# Reshaping a minibinder against a bacterial DUF4240 protein

The surface this binder covers, on a bacterial DUF4240 domain-containing protein, is made of helices and loops rich in aspartate and glutamate, with a few aromatic and leucine side chains among them.

Target sequence: MNEEKFWQLIEQIDREALEDGDADAAVEPLTEALAELPVKDIKGFEECLAQALYQLDGKVFADHAGNSGKSDDGFLYARCFVVGSGKATYDSVLADPTLMPDQTDAWLEELLSVAPEAWSGKTGRDTDDWDFTASVDYETGSNSAAWPG

Starting minibinder, 78 residues: QLFPSTPEERRKRRQHRKIARRYLLRYKEAGPGEQERLIAEMFEELVRKGVLEPPDDDAYRRFREYHLREWAKYLRAQ

This is the structural model for those sequences.
């Protein structure tokens, strides 16, 4: 999975549903698109997602995320929202952390589930059997160089 | 900010989210009595799988109160 394909897949997210706060409906087209791909590409999507979230995992972004930046899960979900908003938004936030969303309705936890759910739909196996591990961890604090102190 | 998580804590957190999502999908289609039962089933599964280690006898009460409150907010936003 190359970076260009990753962002093309992110474009499948229903932006109107996302703006309406229906995050499950927002990610459903992406999950369906992933389920049509070979398992290798579903895993490649997870790798690209983890890399993108890892790049945003830093104190400078958390400091501009409002209340979301004050909890590990809140900050993760806000980073998911940035990635889910598309490449232009993602690149803008990377270049200028003050653009980090700071409202509690700017969360997209559901993005973390699309690859295992697509894999489950494709293979007929339970998501509990999803054992792929990306090369970086996306949990808040995993990019330790970006968290001084 | 919290101290950095260990790899094991990160794996448990991911497993916790996956399990909670399965129950939430059933919860949003369920009536109030079944919603209470689903929260209890979720707690039992998390403990059985070692994802959650209850610190005292009151852990389920806090877990139940948390999920009834937070999942009610979620359903209102849908």

All structures and outcomes here are computed predictions, with no measurements behind them. The starting binder meets the target mainly through helix 1, with additional contacts from its N-terminal loop and helix 3. Each mutant carries replacements in the binder and is compared with the baseline, the best design so far.

## S5R/R22Q

Ser5, in the N-terminal loop, has no lasting target contact, while Arg22 in helix 1 forms a salt bridge with target Asp128. The model's output for S5R/R22Q is essentially unaltered binding, so the baseline stays.

Gln22 gives up the bridge, but Arg5 pairs with target Asp137, lies against Glu139 and hydrogen-bonds to Ser142. Gain and loss may cancel, although the binder also shifts position.

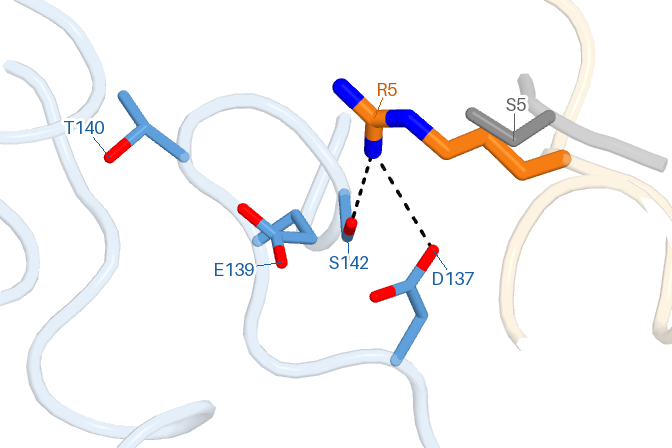
S5R near target Asp137, Glu139 and Ser142, with the old binder laid onto the new pose; the old side chain is gray, the new one orange and target residues blue. Here and below, any dashes link polar atoms that lie close in one sampled model; the text goes by what most predictions agree on, which may be fewer bonds.

## R17S/R22W

In helix 1, Arg17 bridges target Asp73 and Glu139, and Arg22 bridges target Asp128. Put simply, S/W replacements at these sites are predicted to make the binder stick less tightly, and they are dropped.

The mutant cannot be placed reliably on the target. Losing positive charge opposite an acidic surface is a plausible cause.

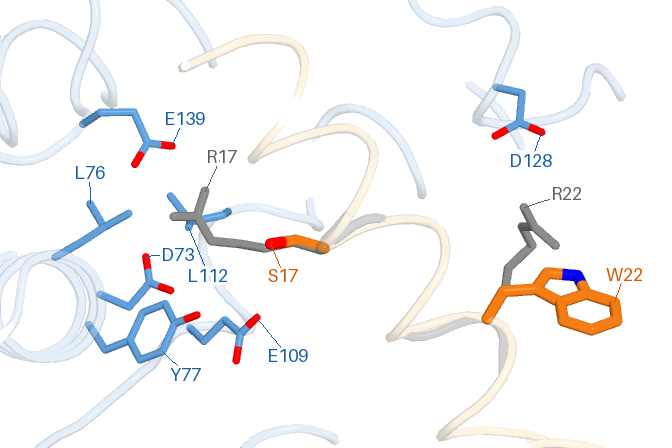
R17S/R22W laid onto the earlier pose, near target Asp73, Asp128 and Glu139.

## E70R

Glu70 sits in helix 3 without a steady partner on the target. In a word, the prediction for E70R is better, and this mutant becomes the baseline.

Arg70 rests against target Trp107 and forms a salt bridge with Glu109, while binder Leu2 loses its packing against target Asp72. Arginine probably suits this spot because its long, flat-tipped side chain can cover an aromatic ring while pairing with an acid.

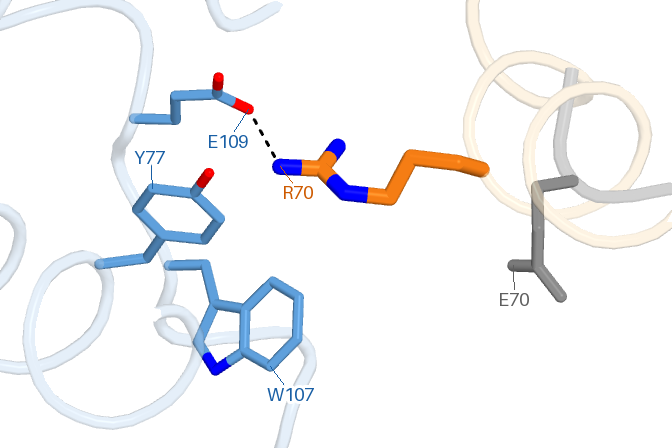
E70R beside target Tyr77, Trp107 and Glu109.

## R17M/L24N

Besides its salt bridges, Arg17 lies against target Tyr77 and Leu112 in this baseline. Leu24, also in helix 1, grazes target Asp24. With R17M/L24N, the binder is expected to bind far less strongly, and the baseline stands.

No dependable complex emerges. Methionine could supply nonpolar packing but cannot form salt bridges, which may explain the decline; Asn24 could also destabilize the helix.

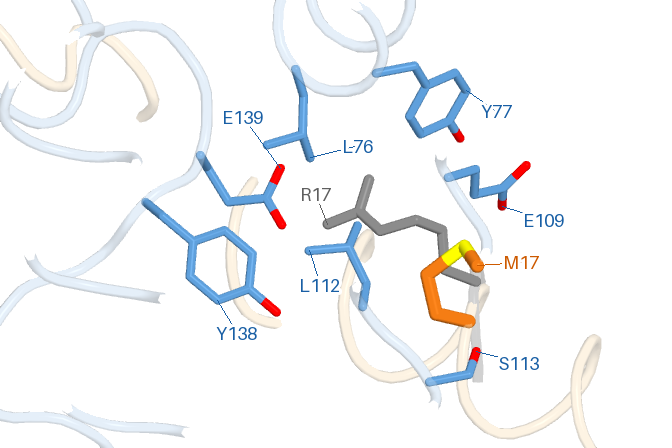
R17M laid onto the earlier pose, near target Tyr77, Leu112 and Glu139.

## F3W/R13H/K18G

Loop residue Phe3 nestles among target Ser71, Asp72, Thr140 and Trp147. In helix 1, Arg13 bridges target Asp72, and Lys18 hydrogen-bonds to the target backbone at Thr127 and Asp128. Built from the baseline, F3W/R13H/K18G is modelled as much the weaker binder and is discarded.

Its placement is uncertain. A bulkier ring, lost positive charge and a helix-loosening glycine could each contribute.

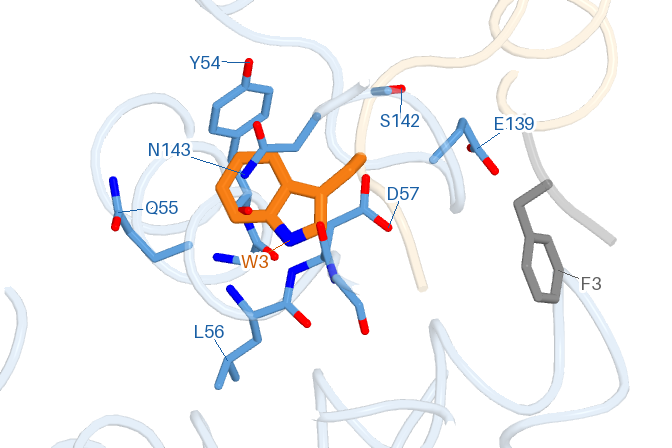
F3W laid onto the earlier pose, with target residues including Tyr54, Glu139 and Ser142.

## R22Y

Arg22, the partner of target Asp128, now changes alone. The predicted complex with R22Y is likely looser than the baseline's, so arginine stays.

No trustworthy arrangement is found. Losing the bridge probably matters, and in S5R/R22Q the new Arg5 contacts may have masked that cost. An aromatic ring might also fit poorly here.

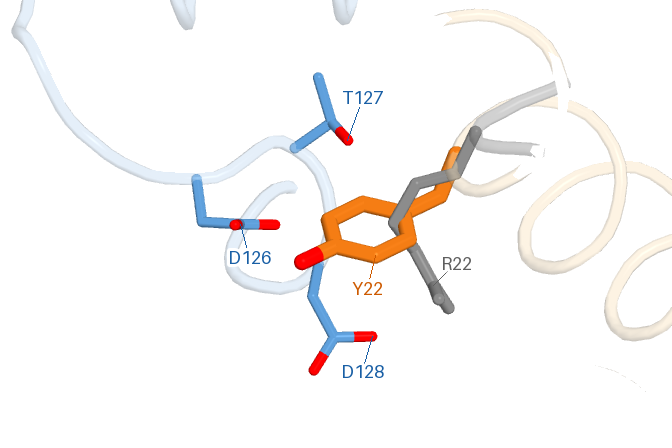
R22Y near target Asp126, Thr127 and Asp128.

## F3Y/S5P

Phe3 occupies its niche by target Asp72 and Trp147, and Ser5 now hydrogen-bonds to the backbone of target Thr140. For F3Y/S5P, the model reports impaired binding, and neither replacement is kept.

The new contacts cannot be read with confidence. Proline removes the serine hydroxyl and restricts the backbone, while tyrosine adds a hydroxyl to a packed ring; either might disturb the loop.

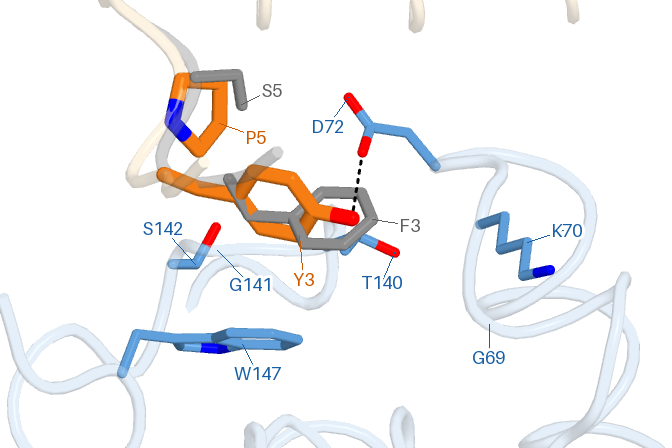
F3Y/S5P near target Asp72, Thr140 and Trp147.

## L2Y/R11A/K73P

Loop residue Leu2 brushes target Gly69, Arg11 in helix 1 has no regular partner, and Lys73 in helix 3 just reaches target Gly21. Put simply, L2Y/R11A/K73P is predicted to make the binder stick more tightly, and all three replacements carry forward.

Tyr2 settles against target Lys59 and Trp147, whereas Ala11 and Pro73 make no steady contact. Binder Lys18 loses its hydrogen bond to target Thr127. The added aromatic packing is the most visible explanation, but no mutant isolates it.

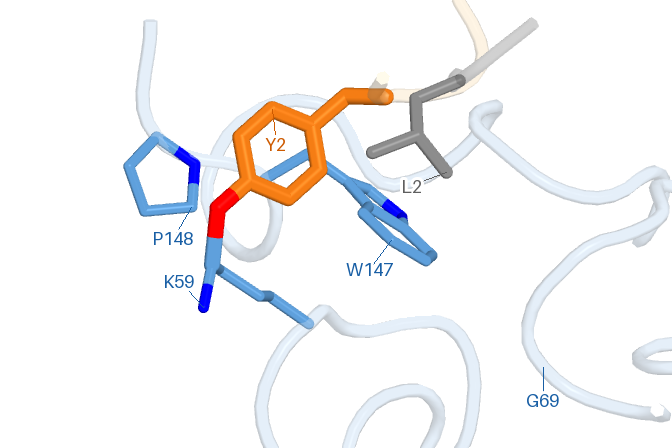
L2Y among target Lys59, Gly69, Trp147 and Pro148.

## P4K/H67Y

Neither Pro4 in the loop nor His67 in helix 3 consistently touches the target. Summed up in a word, the computed result for P4K/H67Y is better, making it the baseline.

Lys4 and Tyr67 also lack steady contacts. Elsewhere, binder Arg10 gains packing against target Ser142, and binder Tyr74 loses a hydrogen bond to target Glu110. These changes do not clearly explain the gain.

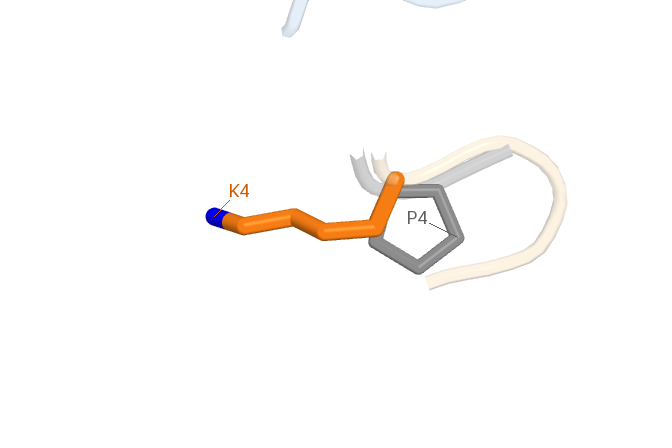
P4K, with no target residue close enough to be drawn.

## R17H/K28D/Y74K

Arg17 bridges target Asp73 and Glu139, and Lys28, further along helix 1, bridges target Asp24. Tyr74 in helix 3 hydrogen-bonds to target Asp22 and the Asp24 backbone. If the binder carries R17H/K28D/Y74K, it is expected to bind far less strongly, so the baseline is retained.

The model finds no convincing placement. Asp28 would put acid opposite acid, and the short, mostly neutral His17 is unlikely to substitute for arginine, though the three effects cannot be separated.

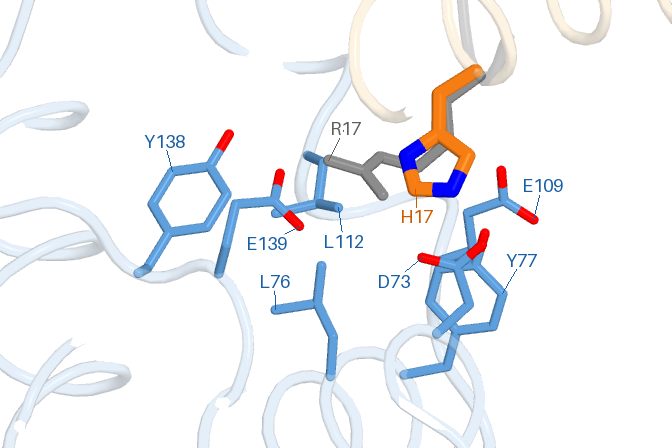
R17H laid onto the earlier pose, near target Asp73, Tyr77 and Glu139.

## F3M/S5H

Phe3 lies against target Gly69 through Asp72, Thr140 and Trp147, while Ser5 only skims target Asp72 and Thr140. Made from the baseline, F3M/S5H is by far the weaker binder in the prediction and is set aside.

Met3 keeps just a glancing contact with target Asp72, to which His5 hydrogen-bonds. Binder Lys18 and Tyr74 gain contacts, while Arg17 loses packing against target Glu109. Vacating the niche without adequate compensation may be the cost, but His5 could share responsibility.

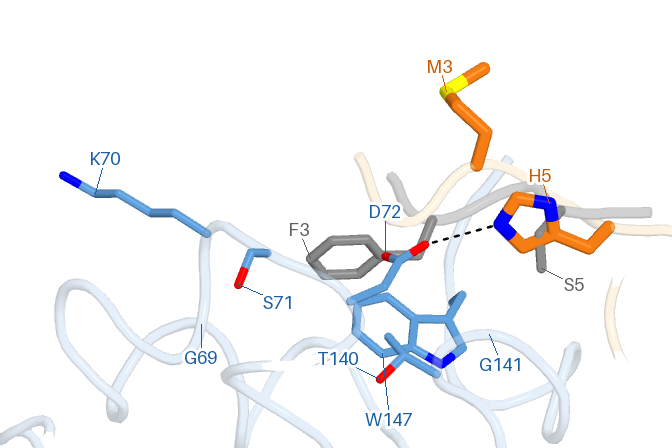
F3M/S5H near target Ser71, Asp72, Thr140 and Trp147.

## R13N

Arg13 leans on target Asp72 and forms salt bridges with it and Glu139. The modelled complex bearing R13N is likely looser, and the baseline stays.

Asn13 only just reaches target Asp72, Asp73 and Glu139. It apparently lacks the length and charge to engage this acidic cluster.

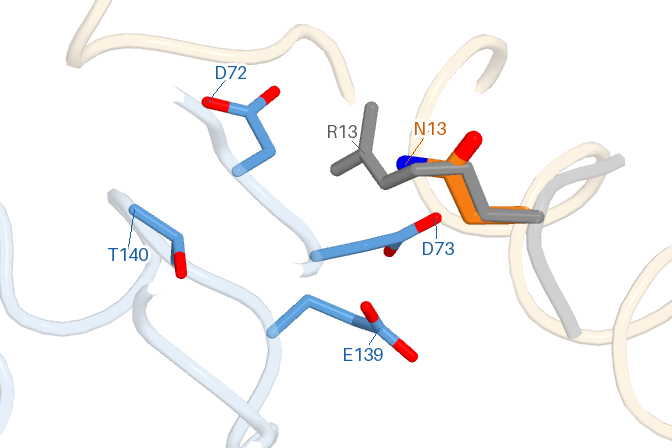
R13N facing target Asp72, Asp73 and Glu139.

## F3S/P73Y

Phe3 fills its niche beside target Trp147, while Pro73 in helix 3 lightly touches target Gly21. The model's verdict on F3S/P73Y is roughly unaltered binding, so the pair is not adopted.

Ser3 makes no lasting contact, and binder Arg10 loses packing against target Ser142. Tyr73, however, spreads across target Asp20, Gly21 and Asp22. Packing gained at one site may offset packing lost at another.

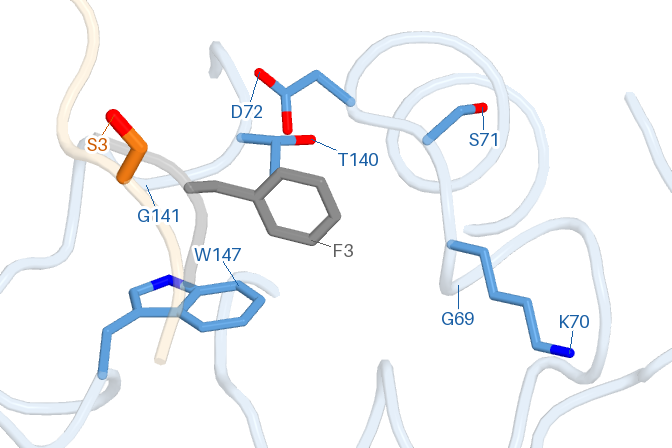
F3S near target Ser71, Asp72, Thr140 and Trp147.

## R13Y

Arg13 again starts with salt bridges to target Asp72 and Glu139. In plain terms, R13Y is predicted to make the binder stick less tightly, and it is not kept.

Tyr13 lies against both acids and hydrogen-bonds to target Asp72, while binder Arg10 loses packing against target Ser142. Since tyrosine reaches the site, the shortcoming it shares with asparagine is probably the missing charge.

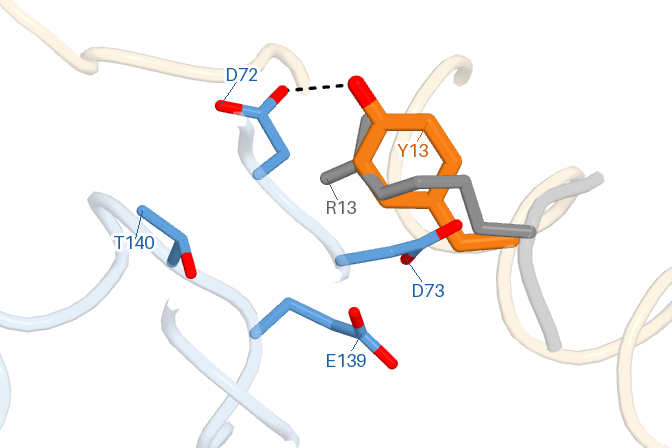
R13Y facing target Asp72, Asp73 and Glu139.

## R13P/R70Y

Arg13 pairs with those same acids, and Arg70 engages target Trp107 and Glu109. The predicted effect of R13P/R70Y is, in a word, worse, and by a wide margin. Both arginines stay.

No reliable binding geometry results. Both replacements remove bridging charges, and proline, which lacks a backbone amide hydrogen, may also distort helix 1.

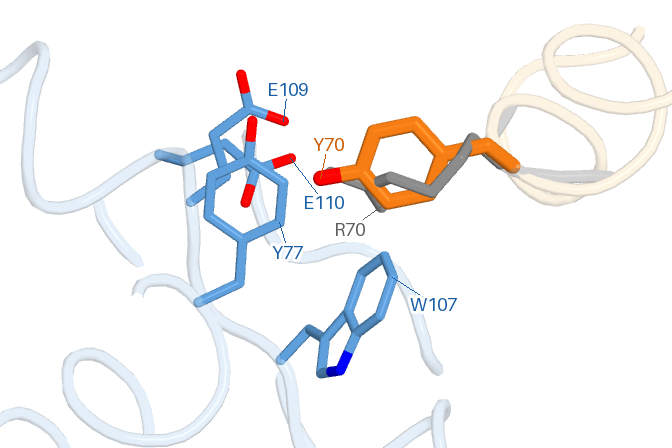
R70Y laid onto the earlier pose, near target Trp107, Glu109 and Glu110.

## E29Y/L75R

Glu29 in helix 1 and Leu75 in the loop after helix 3 have no persistent target contacts. Given E29Y/L75R, the binder is expected to bind more strongly, and this becomes the baseline.

Neither Tyr29 nor Arg75 gains a steady partner, so contacts leave the result unexplained. A more positive net charge might help attract the acidic target.

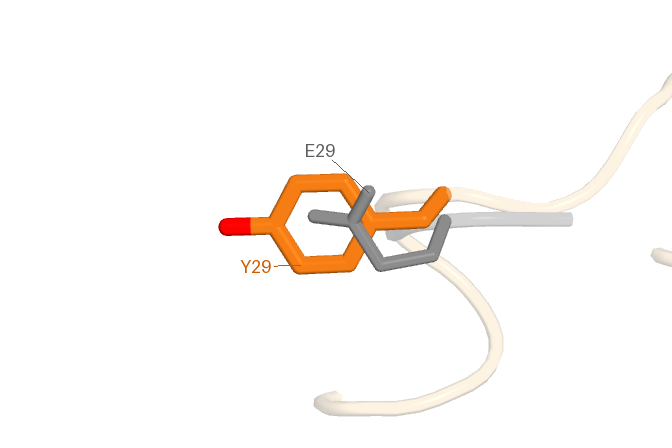
E29Y, with no target residue near enough to be shown.

## S5F

Ser5 makes only faint contact with target Asp72 and Thr140. Derived from the baseline, S5F is computed to be the weaker binder, and serine remains.

Phe5 presses against target Asp72, and binder Tyr2 gains packing against target Trp147. However, binder Arg13 and Arg14 both lose their bridges to target Glu139, which may outweigh the added packing.

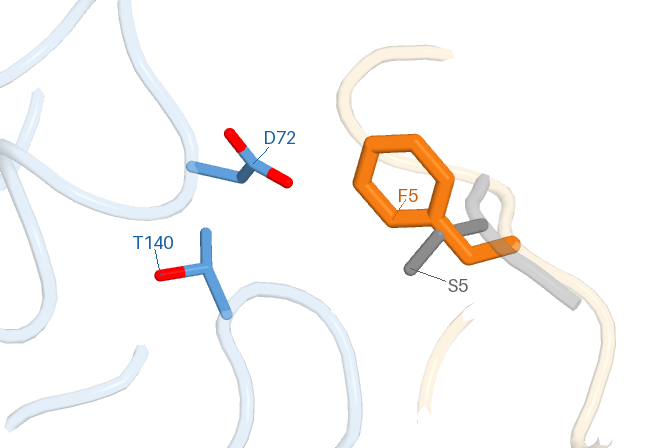
S5F beside target Asp72 and Thr140.

## The design with L2Y/P4K/R11A/E29Y/H67Y/E70R/K73P/L75R

The best design overall is the baseline reached with E29Y/L75R. It is predicted to bind far better than the start, with a confidently modelled interface.

Final sequence: QYFKSTPEERAKRRQHRKIARRYLLRYKYAGPGEQERLIAEMFEELVRKGVLEPPDDDAYRRFREYYLRRWAPYRRAQ

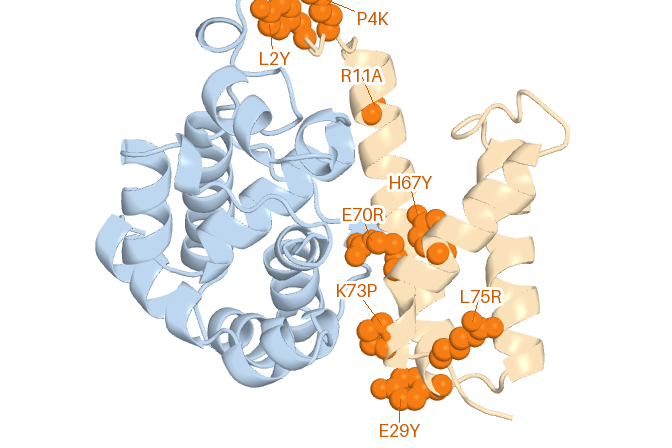
The whole final complex, with the target pale blue, the binder pale orange and side chains that differ from the start as orange spheres.

## What this target wants from a binder

The predictions favor long, positively charged side chains along binder helix 1. Arg13 and Arg17 reach the acidic cluster of target Asp72, Asp73 and Glu139, with Arg17 also lying against target Tyr77 and Leu112. Single replacements support arginine at binder positions 13 and 22, although Arg22 has no steady contact in the final model. The evidence for Arg17, Lys18 and Lys28 comes only from combined replacements. Binder Arg10, Arg14 and Arg21 also form salt bridges but are untested.

Around this charged core, the models favor arginine at binder position 70, against target Trp107 and Glu109. Aromatic rings appear to suit binder positions 2 and 3, near target Lys59 and Trp147, and position 74, beside target Asp22. Losing Phe3 is tolerated when Tyr73 comes with it. Some predicted gains come without direct contacts and coincide with a more positive net charge.

The predictions argue against removing salt bridges without compensation, placing an acid opposite target Asp24, or putting proline or glycine into helix 1, though the last two cautions rest on combined replacements. They also disfavor phenylalanine at binder position 5, where added packing comes with the loss of neighboring salt bridges.